Client: The target is the rRNA 2'-O-methyltransferase fibrillarin from Thermogymnomonas acidicola.

Target sequence: MPVYGETFRRSGSRLMREWVARRSKLATAILKGFRGLPAGLGEMLYLGASTGTTVSHLSDIYPRSRIFAVEVALEPFSRLLRLAERRSNIYPVLDDASFPERYSFFLEAPDLIYQDISQRNQVQIFMWNADHFDSVREAIFILKATSINSREKPQRVLERAITEFEGSGWKVLNVIDLSPNARNNYLMHLRR

Starting nanobody, numbered sequentially: DVQLVESGGGLVQAGGSLGLSCAASGTIGDIYREGWYRQAPGKQREMVATSFNGKILIYADSAKGRFTISRDNAKNTVYLQMNSLKPEDTAVYYCNYVIYEGYYNFEDYWGQGTQVTVSS

Computed backbone of the complex, before any changes:
């Protein structure tokens, strides 16, 4: 029986037992010291859910929370939908995260935004959602530096993102480099 | 509780170097973020250098190539090595820690400041 090679059965967290870090950016961050998952929450707004790999683990951690998983692309959404059929706390939303007014009807008052999207304007998309959902005081933001600007060093893109967040009232509590599992990607822990 | 004490400030001629240190006293949790800020008279406080656990280092454009942030984990002390100093670097320098105190508690601590004066 492996102790930590394939599972974290003795890590003291069920979150760590079943995750494969190569397949989840959040799992990678937790292994690197991320501690920003609150003990409980009512609603989560998840932007860029794709096929639902990370959403499935969040569903396990927060079995009594509602996870609204927004995905714009039909192909990954079909897999997300099948996941949600088996997980009653996942609420799939086929829409564009750039237009929070289109899906805000489904939510009461989200506690946290988790964002993992590849669009060039990902910081602005976050700000539109944060402005629309003023109940959100915590966020987990996956910065995809190459998607923002492939001509600049990822470090420079990160520096500008930090400046934008802190100039807009968001404190950046931590930044974790997701390399090598997700090169040029950073998990940013935000609070306001 | 946690107290941060900056030291190493003083008067230095342009082109010179100065090393600042900031020691955390008391029982502290895990340092999540450490940094240096400065404030010149009549101006807003600005970031100079930020470190996320020694792994990601961010510098203001005015500091890049001249300033280096580092940390001694055993002493809970963060340093700012300042080289090629210019008169516009004259300011009060403050250290800042974001500390995880357990139970999802993150606290933001500031030092009292240390004066750095760079003469022409």
């Amino acid at each position: 029986m492996p102790v930590y090679g394939e599972t974290f059965r003795r890590s003291g967290s069920r979150l760590m037992r079943e995750w494969v870090a190569r397949r989840s950016k959040l799992a990678t961050a937790i292994l690197k010291g991320f501690r920003g998952l609150p003990a409980g929450l009512g609603e989560m707004l998840y932007l860029g859910a794709s096929t639902g790999t990370t959403v499935s683990h969040l569903s396990d951690i927060y079995p009594r929370s509602r996870i609204f998983a927004v995905e714009v692309a039909l192909e990954p959404f079909s897999r997300l939908l099948r996941l949600a059929e088996r997980r009653s706390n996942i609420y799939p939303v086929l829409d564009d995260a750039s237009f929070p007014e289109r899906y805000s009807f489904f939510l009461e008052a989200p506690d946290l935004i988790y964002q993992d999207i590849s669009q060039r304007n990902q910081v602005q998309i976050f700000m539109w959602n944060a402005d629309h959902f003023d109940s959100v005081r915590e966020a987990i933001f996956i910065l995809k530096a190459t998607s923002i600007n492939s001509r600049e060093k990822p470090q420079r893109v990160l520096e500008r993102a930090i400046t934008e967040f802190e100039g807009s009232g968001w404190k950046v509590l931590n930044v974790i480099d997701l390399s090598p599992n997700a090169r040029n990607n950073y998990l940013m822990h935000l609070r306001r | 509780d946690v107290q941060l004490v900056e030291s190493g400030g003083g008067l230095v001629q342009a082109g010179g170097s100065l090393g600042l240190s900031c020691a955390a006293s008391g029982t502290i949790g895990d340092i999540y973020r450490e940094g240096w800020y400065r404030q010149a008279p009549g101006k807003q406080r600005e970031m100079v250098a930020t470190s996320f656990n020694g792994k990601i280092l961010i510098y203001a454009d005015s500091a890049k190539g001249r300033f280096t942030i580092s940390r001694d984990n055993a002493k809970n002390t963060v340093y700012l090595q300042m080289n090629s100093l210019k008169p516009e670097d004259t300011a009060v320098y403050y250290c800042n820690y974001v500390i995880y105190e357990g139970y999802y508690n993150f606290e933001d601590y500031w030092g009292q400041g240390t004066q750095v004066t760079v003469s022409s």

Consultant: All structures and binding effects here come from computation, not measurement.

Client: What does Asp30Asn + Tyr103Asp do? The binder's Asp30 forms a salt bridge with target Arg35, while its Tyr103 has no stable contact.

Consultant: The pair is predicted to improve binding and becomes the current lead. Neither new residue holds a contact, and binder Tyr32 loses its hydrogen bond to the backbone of target Arg35, so the contacts do not explain the gain.

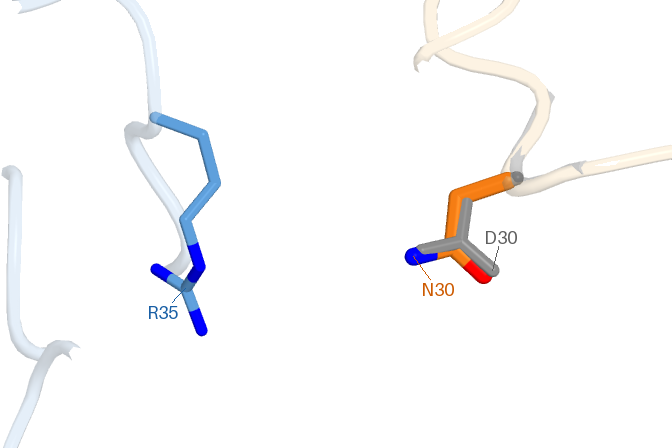
Asp30Asn beside target Arg35, with the old side chain gray, the new one orange and target residues blue. Dashes in these pictures mark polar contacts in a single prediction; the text goes by what most predictions agree on, which may be fewer bonds.

Client: What about adding Asn30Arg + Leu57Asn + Ile58Val? Position 30 is unengaged. In CDR2, Leu57 bonds through its backbone to target Gln155, and Ile58 rests on the target helix at Leu158, Glu159 and Ile162.

Consultant: This is expected to help, and all three join the current lead. Asn57 and Val58 keep those contacts, Arg30 sits near the similarly charged target Arg35, binder Tyr32 regains its bond, and the backbone of binder Tyr59 bonds to target Glu159. The smaller valine may let CDR2 settle against the helix, but no substitution can be credited alone.

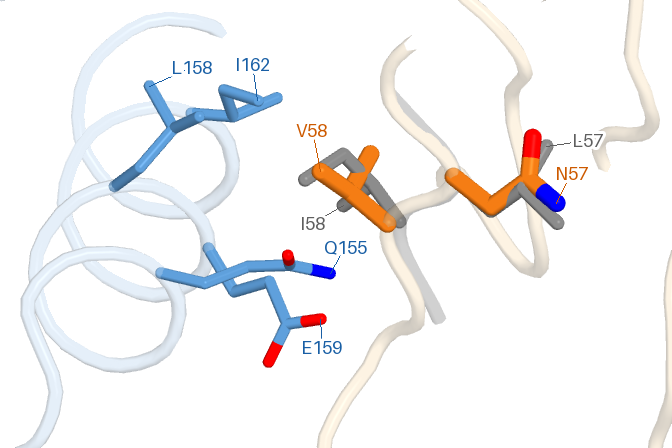
Ile58Val and Leu57Asn with target Gln155, Leu158, Glu159 and Ile162.

Client: In CDR3, Val98 lies against target Leu173. How does Val98Met fare?

Consultant: It is predicted to impair binding. Methionine still touches Leu173, but binder Asn96 loses its hydrogen bond to target Lys171, and other CDR3 contacts shift. The longer side chain probably nudges the loop.

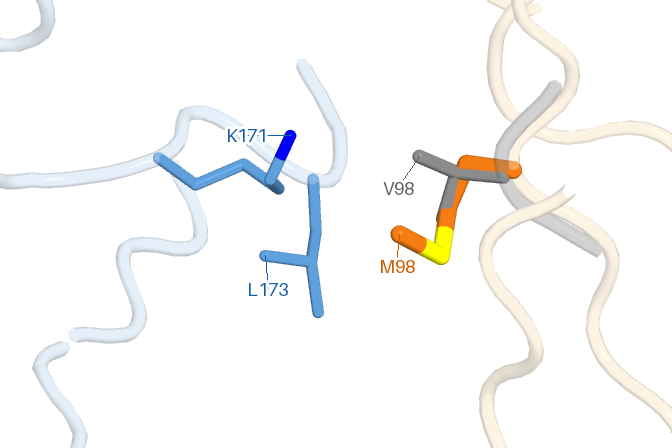
Val98Met with target Lys171 and Leu173.

Client: And Ile56Ser + Val58Leu? Binder Ile56 covers target Val175, Asp177 and Tyr186, while binder Val58 meets the helix.

Consultant: That is expected to hurt badly. No reliable bound arrangement emerges. Serine offers little hydrophobic surface and leucine may crowd the helix, so either could be responsible.

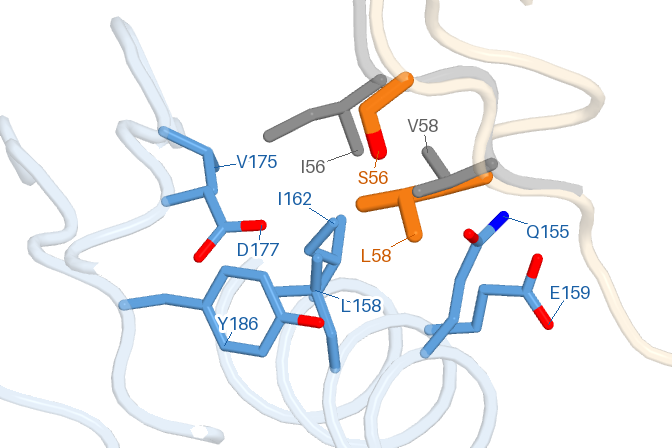
Val58Leu and Ile56Ser laid onto the earlier pose, near target Leu158, Ile162, Val175 and Tyr186.

Client: Ile56Ala + Asn96Trp changes the same isoleucine, plus the asparagine bonded to target Lys171. What happens?

Consultant: The variant is predicted to impair binding severely, and its placement is uncertain. Alanine may leave a gap over target Val175, while tryptophan may be too bulky to replace a small polar contact.

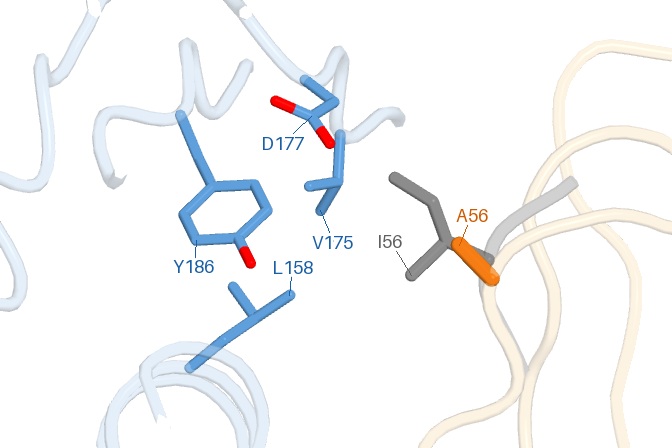
Ile56Ala superimposed on the earlier pose, with target Leu158, Val175, Asp177 and Tyr186.

Client: How about Phe52His + Ile56Trp? Binder Phe52 nestles against target Ile162, Val172, Asn174 and Val175, adjoining the patch under binder Ile56.

Consultant: Together they are expected to hurt greatly, leaving no dependable model of the complex. Histidine brings polarity to a mostly hydrophobic surface, and tryptophan may not fit where isoleucine does.

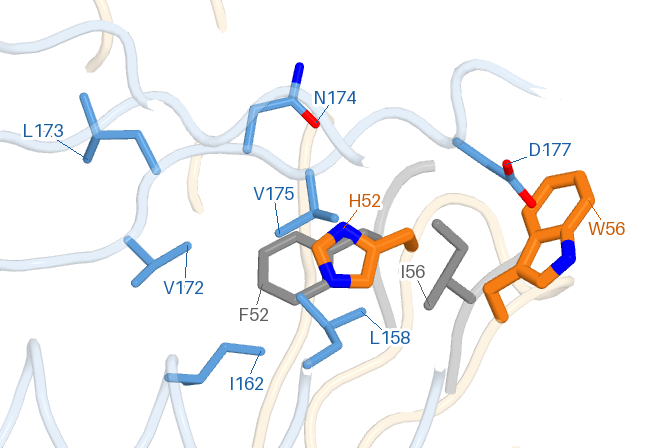
Ile56Trp and Phe52His laid onto the earlier pose, with target Ile162, Val172, Val175 and Asp177.

Client: What of Tyr32His + Asn53Leu? Binder Tyr32 bonds to the target backbone at Gly33 and Arg35 and touches Arg35 and Asn174. Binder Asn53 bonds to target Asn174 and the Val175 backbone.

Consultant: These are predicted to impair binding sharply. The new contacts cannot be read with confidence, but leucine's side chain cannot make asparagine's hydrogen bonds, which plausibly contributes.

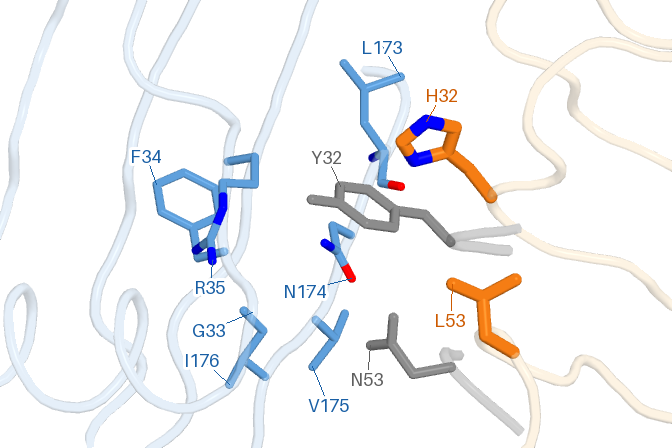
Tyr32His and Asn53Leu with target Gly33, Arg35, Asn174 and Val175.

Client: And Phe52Tyr + Val58Ile, where both existing residues touch target Ile162?

Consultant: The combination is expected to hurt a great deal. Tyr52 no longer reaches target Ile162, Ile58 misses target Leu158, and framework Tyr37 loses its hold on target Glu166. An extra hydroxyl and an extra methyl may be more than this snug region accommodates.

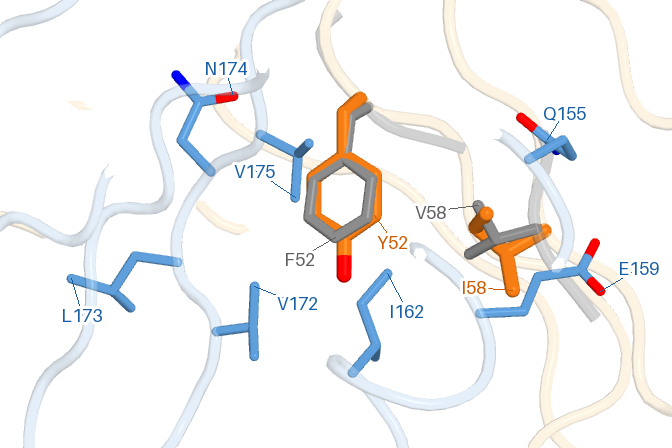
Phe52Tyr and Val58Ile with target Glu159, Ile162, Val172 and Val175.

Client: Binder Arg30 sits near the positive target Arg35. What does Arg30Asn do alone?

Consultant: Predicted binding is about the same, so the current lead keeps arginine. Asparagine finds no lasting partner, and the neighboring positive charges apparently cost little.

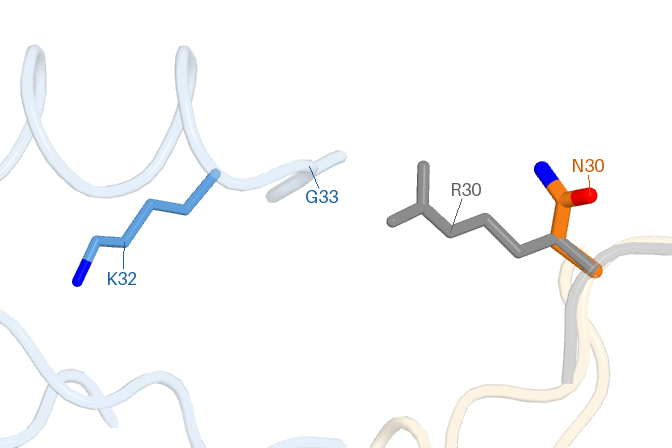
Arg30Asn with target Lys32 and Gly33.

Client: What about Arg33Pro + Phe52Leu + Val58Ile? Binder Arg33 forms a salt bridge with target Glu166, leans on Lys171 and bonds to the Val172 backbone. The other two share target Ile162.

Consultant: This is predicted to impair binding heavily, with no trustworthy placement. Proline cannot reproduce arginine's polar contacts, though altered hydrophobic packing may matter too.

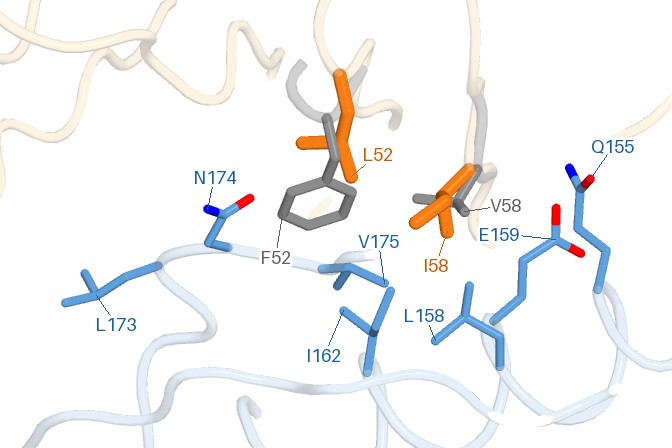
Phe52Leu and Val58Ile overlaid on the earlier pose, with target Leu158, Ile162 and Val175.

Client: How does Tyr32Ile do? That tyrosine bonds to the backbone of the target's Gly33 to Arg35 loop and touches target Asn174.

Consultant: It is expected to help, and the variant becomes the current lead. Isoleucine keeps only the Asn174 contact. The lost bonds do not explain a gain, though a compact aliphatic side chain may sit more comfortably here.

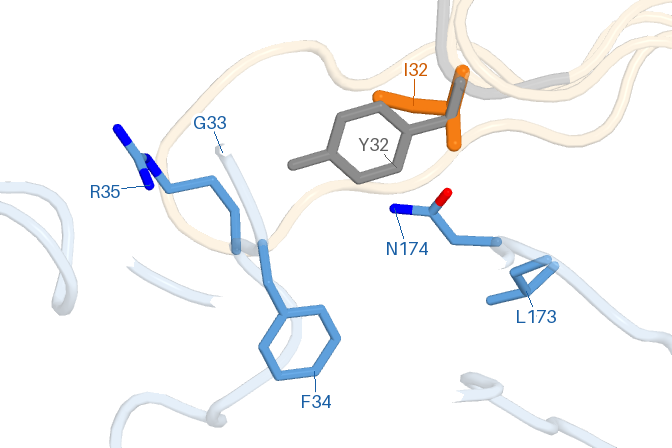
Tyr32Ile with target Gly33, Arg35, Leu173 and Asn174.

Client: From there, what of Ile32Phe + Arg33Lys? The isoleucine touches target Asn174, and the arginine engages target Glu166, Lys171 and Val172.

Consultant: The pair is predicted to impair binding strongly. Phe32 adds contact with target Arg35. Lys33 keeps the salt bridge and backbone bond but stops leaning on target Lys171. Charge alone may not replace arginine's shape, or a ring at binder position 32 may fit poorly.

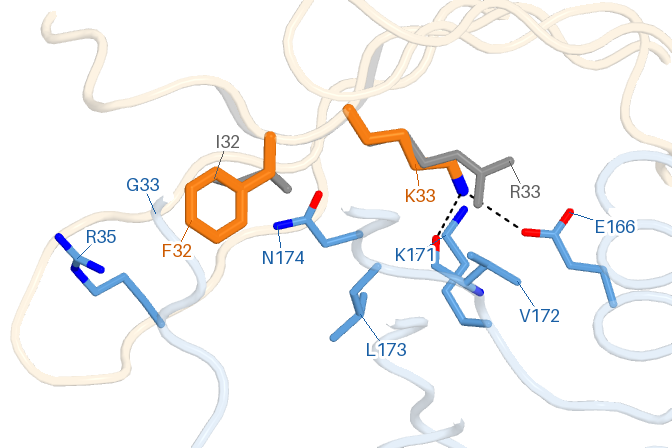
Arg33Lys and Ile32Phe with target Arg35, Glu166, Lys171, Val172 and Asn174.

Client: And Arg30Asp + Asn57Pro + Val58Ile? In the current lead, Arg30 bonds to the backbone of target Gly33, Asn57 bonds to target Gln155, and Val58 meets the helix.

Consultant: These are expected to hurt. Asp30 restores the salt bridge to target Arg35, and the other two keep their contacts, but binder Tyr37 parts from target Glu166. That also happens with Phe52Tyr + Val58Ile, suggesting that the shared isoleucine shifts how the binder sits.

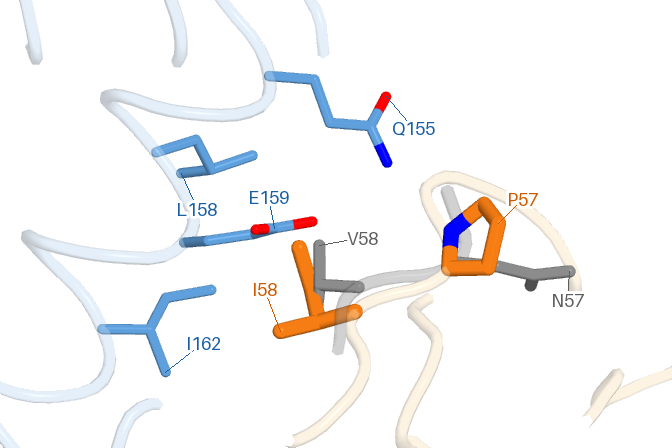
Val58Ile and Asn57Pro with target Gln155, Leu158, Glu159 and Ile162.

Client: Binder Tyr104 lies across target Gly36, Leu37 and Pro38 and bonds to Glu138. What does Tyr104Thr change?

Consultant: It is expected to make little difference, and tyrosine stays. Threonine only grazes target Leu37 and Ala39, so the ring's contacts seem to contribute less than their extent suggests.

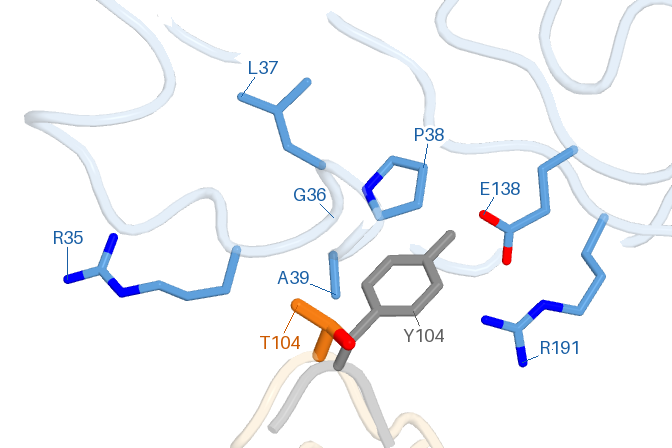
Tyr104Thr with target Gly36, Leu37, Pro38, Ala39 and Glu138.

Client: What about Arg33Tyr alone, at the position engaging target Glu166, Lys171 and Val172?

Consultant: This single substitution is predicted to impair binding drastically, and no convincing complex forms in the model. Tyrosine cannot make the salt bridge, and its rigid ring probably cannot follow arginine's path to the target backbone.

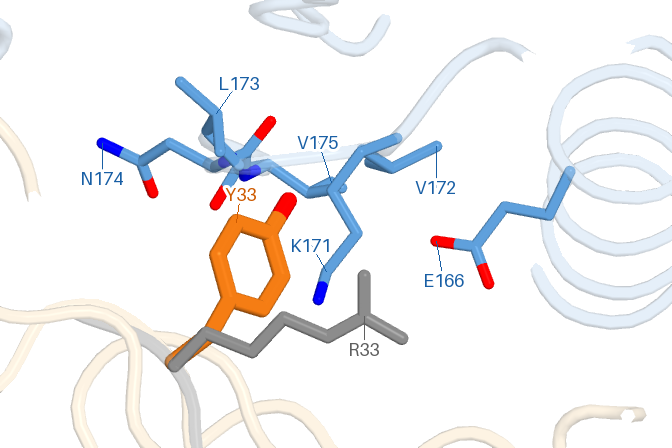
Arg33Tyr laid onto the earlier pose, with target Glu166, Lys171 and Val172.

Client: How does Asn53Pro + Tyr59Arg + Tyr104His fare? Asn53 bonds to target Asn174 and Val175, the Tyr59 backbone to target Glu159, and Tyr104 covers the target loop around Pro38.

Consultant: It is expected to hurt considerably. Pro53 has no stable contact, Arg59 just brushes target Glu159, and His104 bonds to the target's Leu37 backbone and touches Ala39. Losing the asparagine's bonds is a likely cause, though it is not isolated.

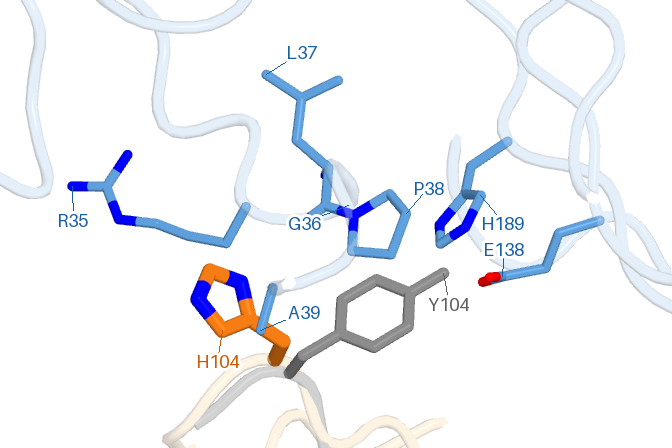
Tyr104His with target Leu37, Pro38, Ala39 and Glu138.

Client: And Asn53Leu + Tyr59Leu, at those same links to target Asn174, Val175 and Glu159?

Consultant: The variant is predicted to impair binding severely, and its position on the target is unresolved. Every variant replacing binder Asn53 fares badly, which points to its hydrogen bonds, although each carries other substitutions.

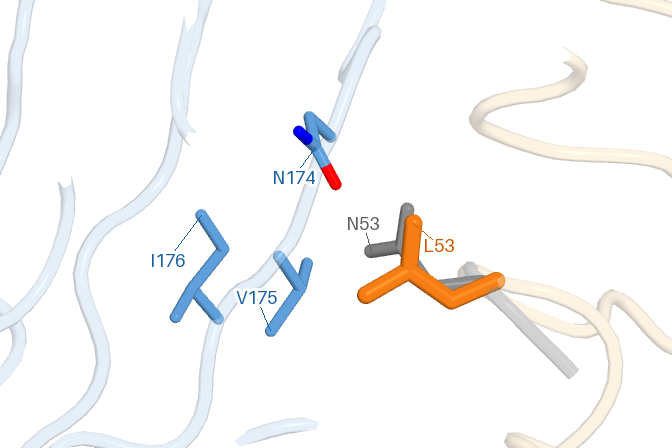
Asn53Leu superimposed on the earlier pose, with target Asn174, Val175 and Ile176.

Client: What of Tyr59Ser + Tyr100Glu? The first tyrosine bonds through its backbone to target Glu159, and the second rests on target Arg35.

Consultant: Binding is predicted to stay much the same, so neither is carried forward. Ser59 retains the backbone bond, which evidently needs no ring. Glu100 still touches target Arg35 and adds a salt bridge, perhaps offset by the cost of drawing charges out of water.

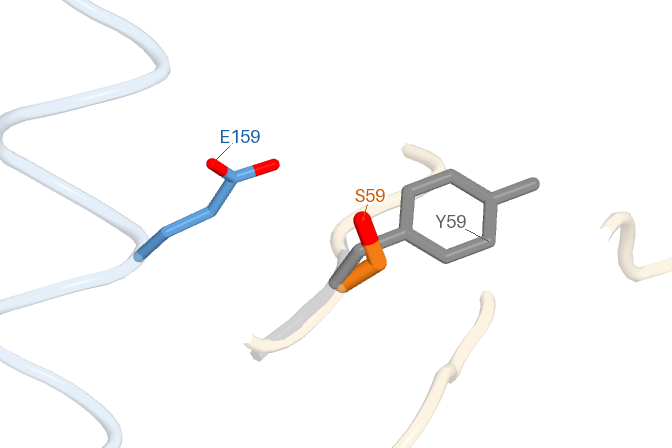
Tyr59Ser with target Glu159.

Client: Which design is best overall?

Consultant: The one carrying Asp30Arg + Tyr32Ile + Leu57Asn + Ile58Val + Tyr103Asp, a set predicted to improve binding greatly over the start, with a confidently modelled interface.

Final sequence: DVQLVESGGGLVQAGGSLGLSCAASGTIGRIIREGWYRQAPGKQREMVATSFNGKINVYADSAKGRFTISRDNAKNTVYLQMNSLKPEDTAVYYCNYVIYEGDYNFEDYWGQGTQVTVSS

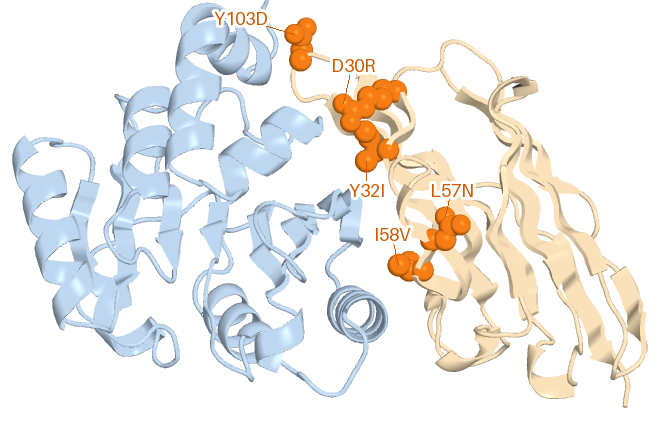
The final complex, with the target pale blue, the binder pale orange and side chains that differ from the start as orange spheres.

Client: So what does this target want from a binder?

Consultant: The predictions favor a close fit along the target strand from Lys171 to Asp177 and the neighboring helix. Binder Arg33 has the most direct support, pairing with target Glu166 while bonding to the strand's backbone. In CDR2, they favor hydrophobic Phe52 and Ile56, a small Val58 and a hydrogen-bonding Asn53, though that evidence comes from combined substitutions. Compact branched side chains are preferred at binder positions 32 and 98: isoleucine over tyrosine, and valine over methionine.

Binder positions 30, 59, 100 and 104 tolerate at least some changes, and variants adding a salt bridge to target Arg35 bring no predicted gain. The predictions argue against replacing the binder's Arg33 or Asn53, lengthening its Val98, or changing the size or polarity of its hydrophobic CDR2 cluster.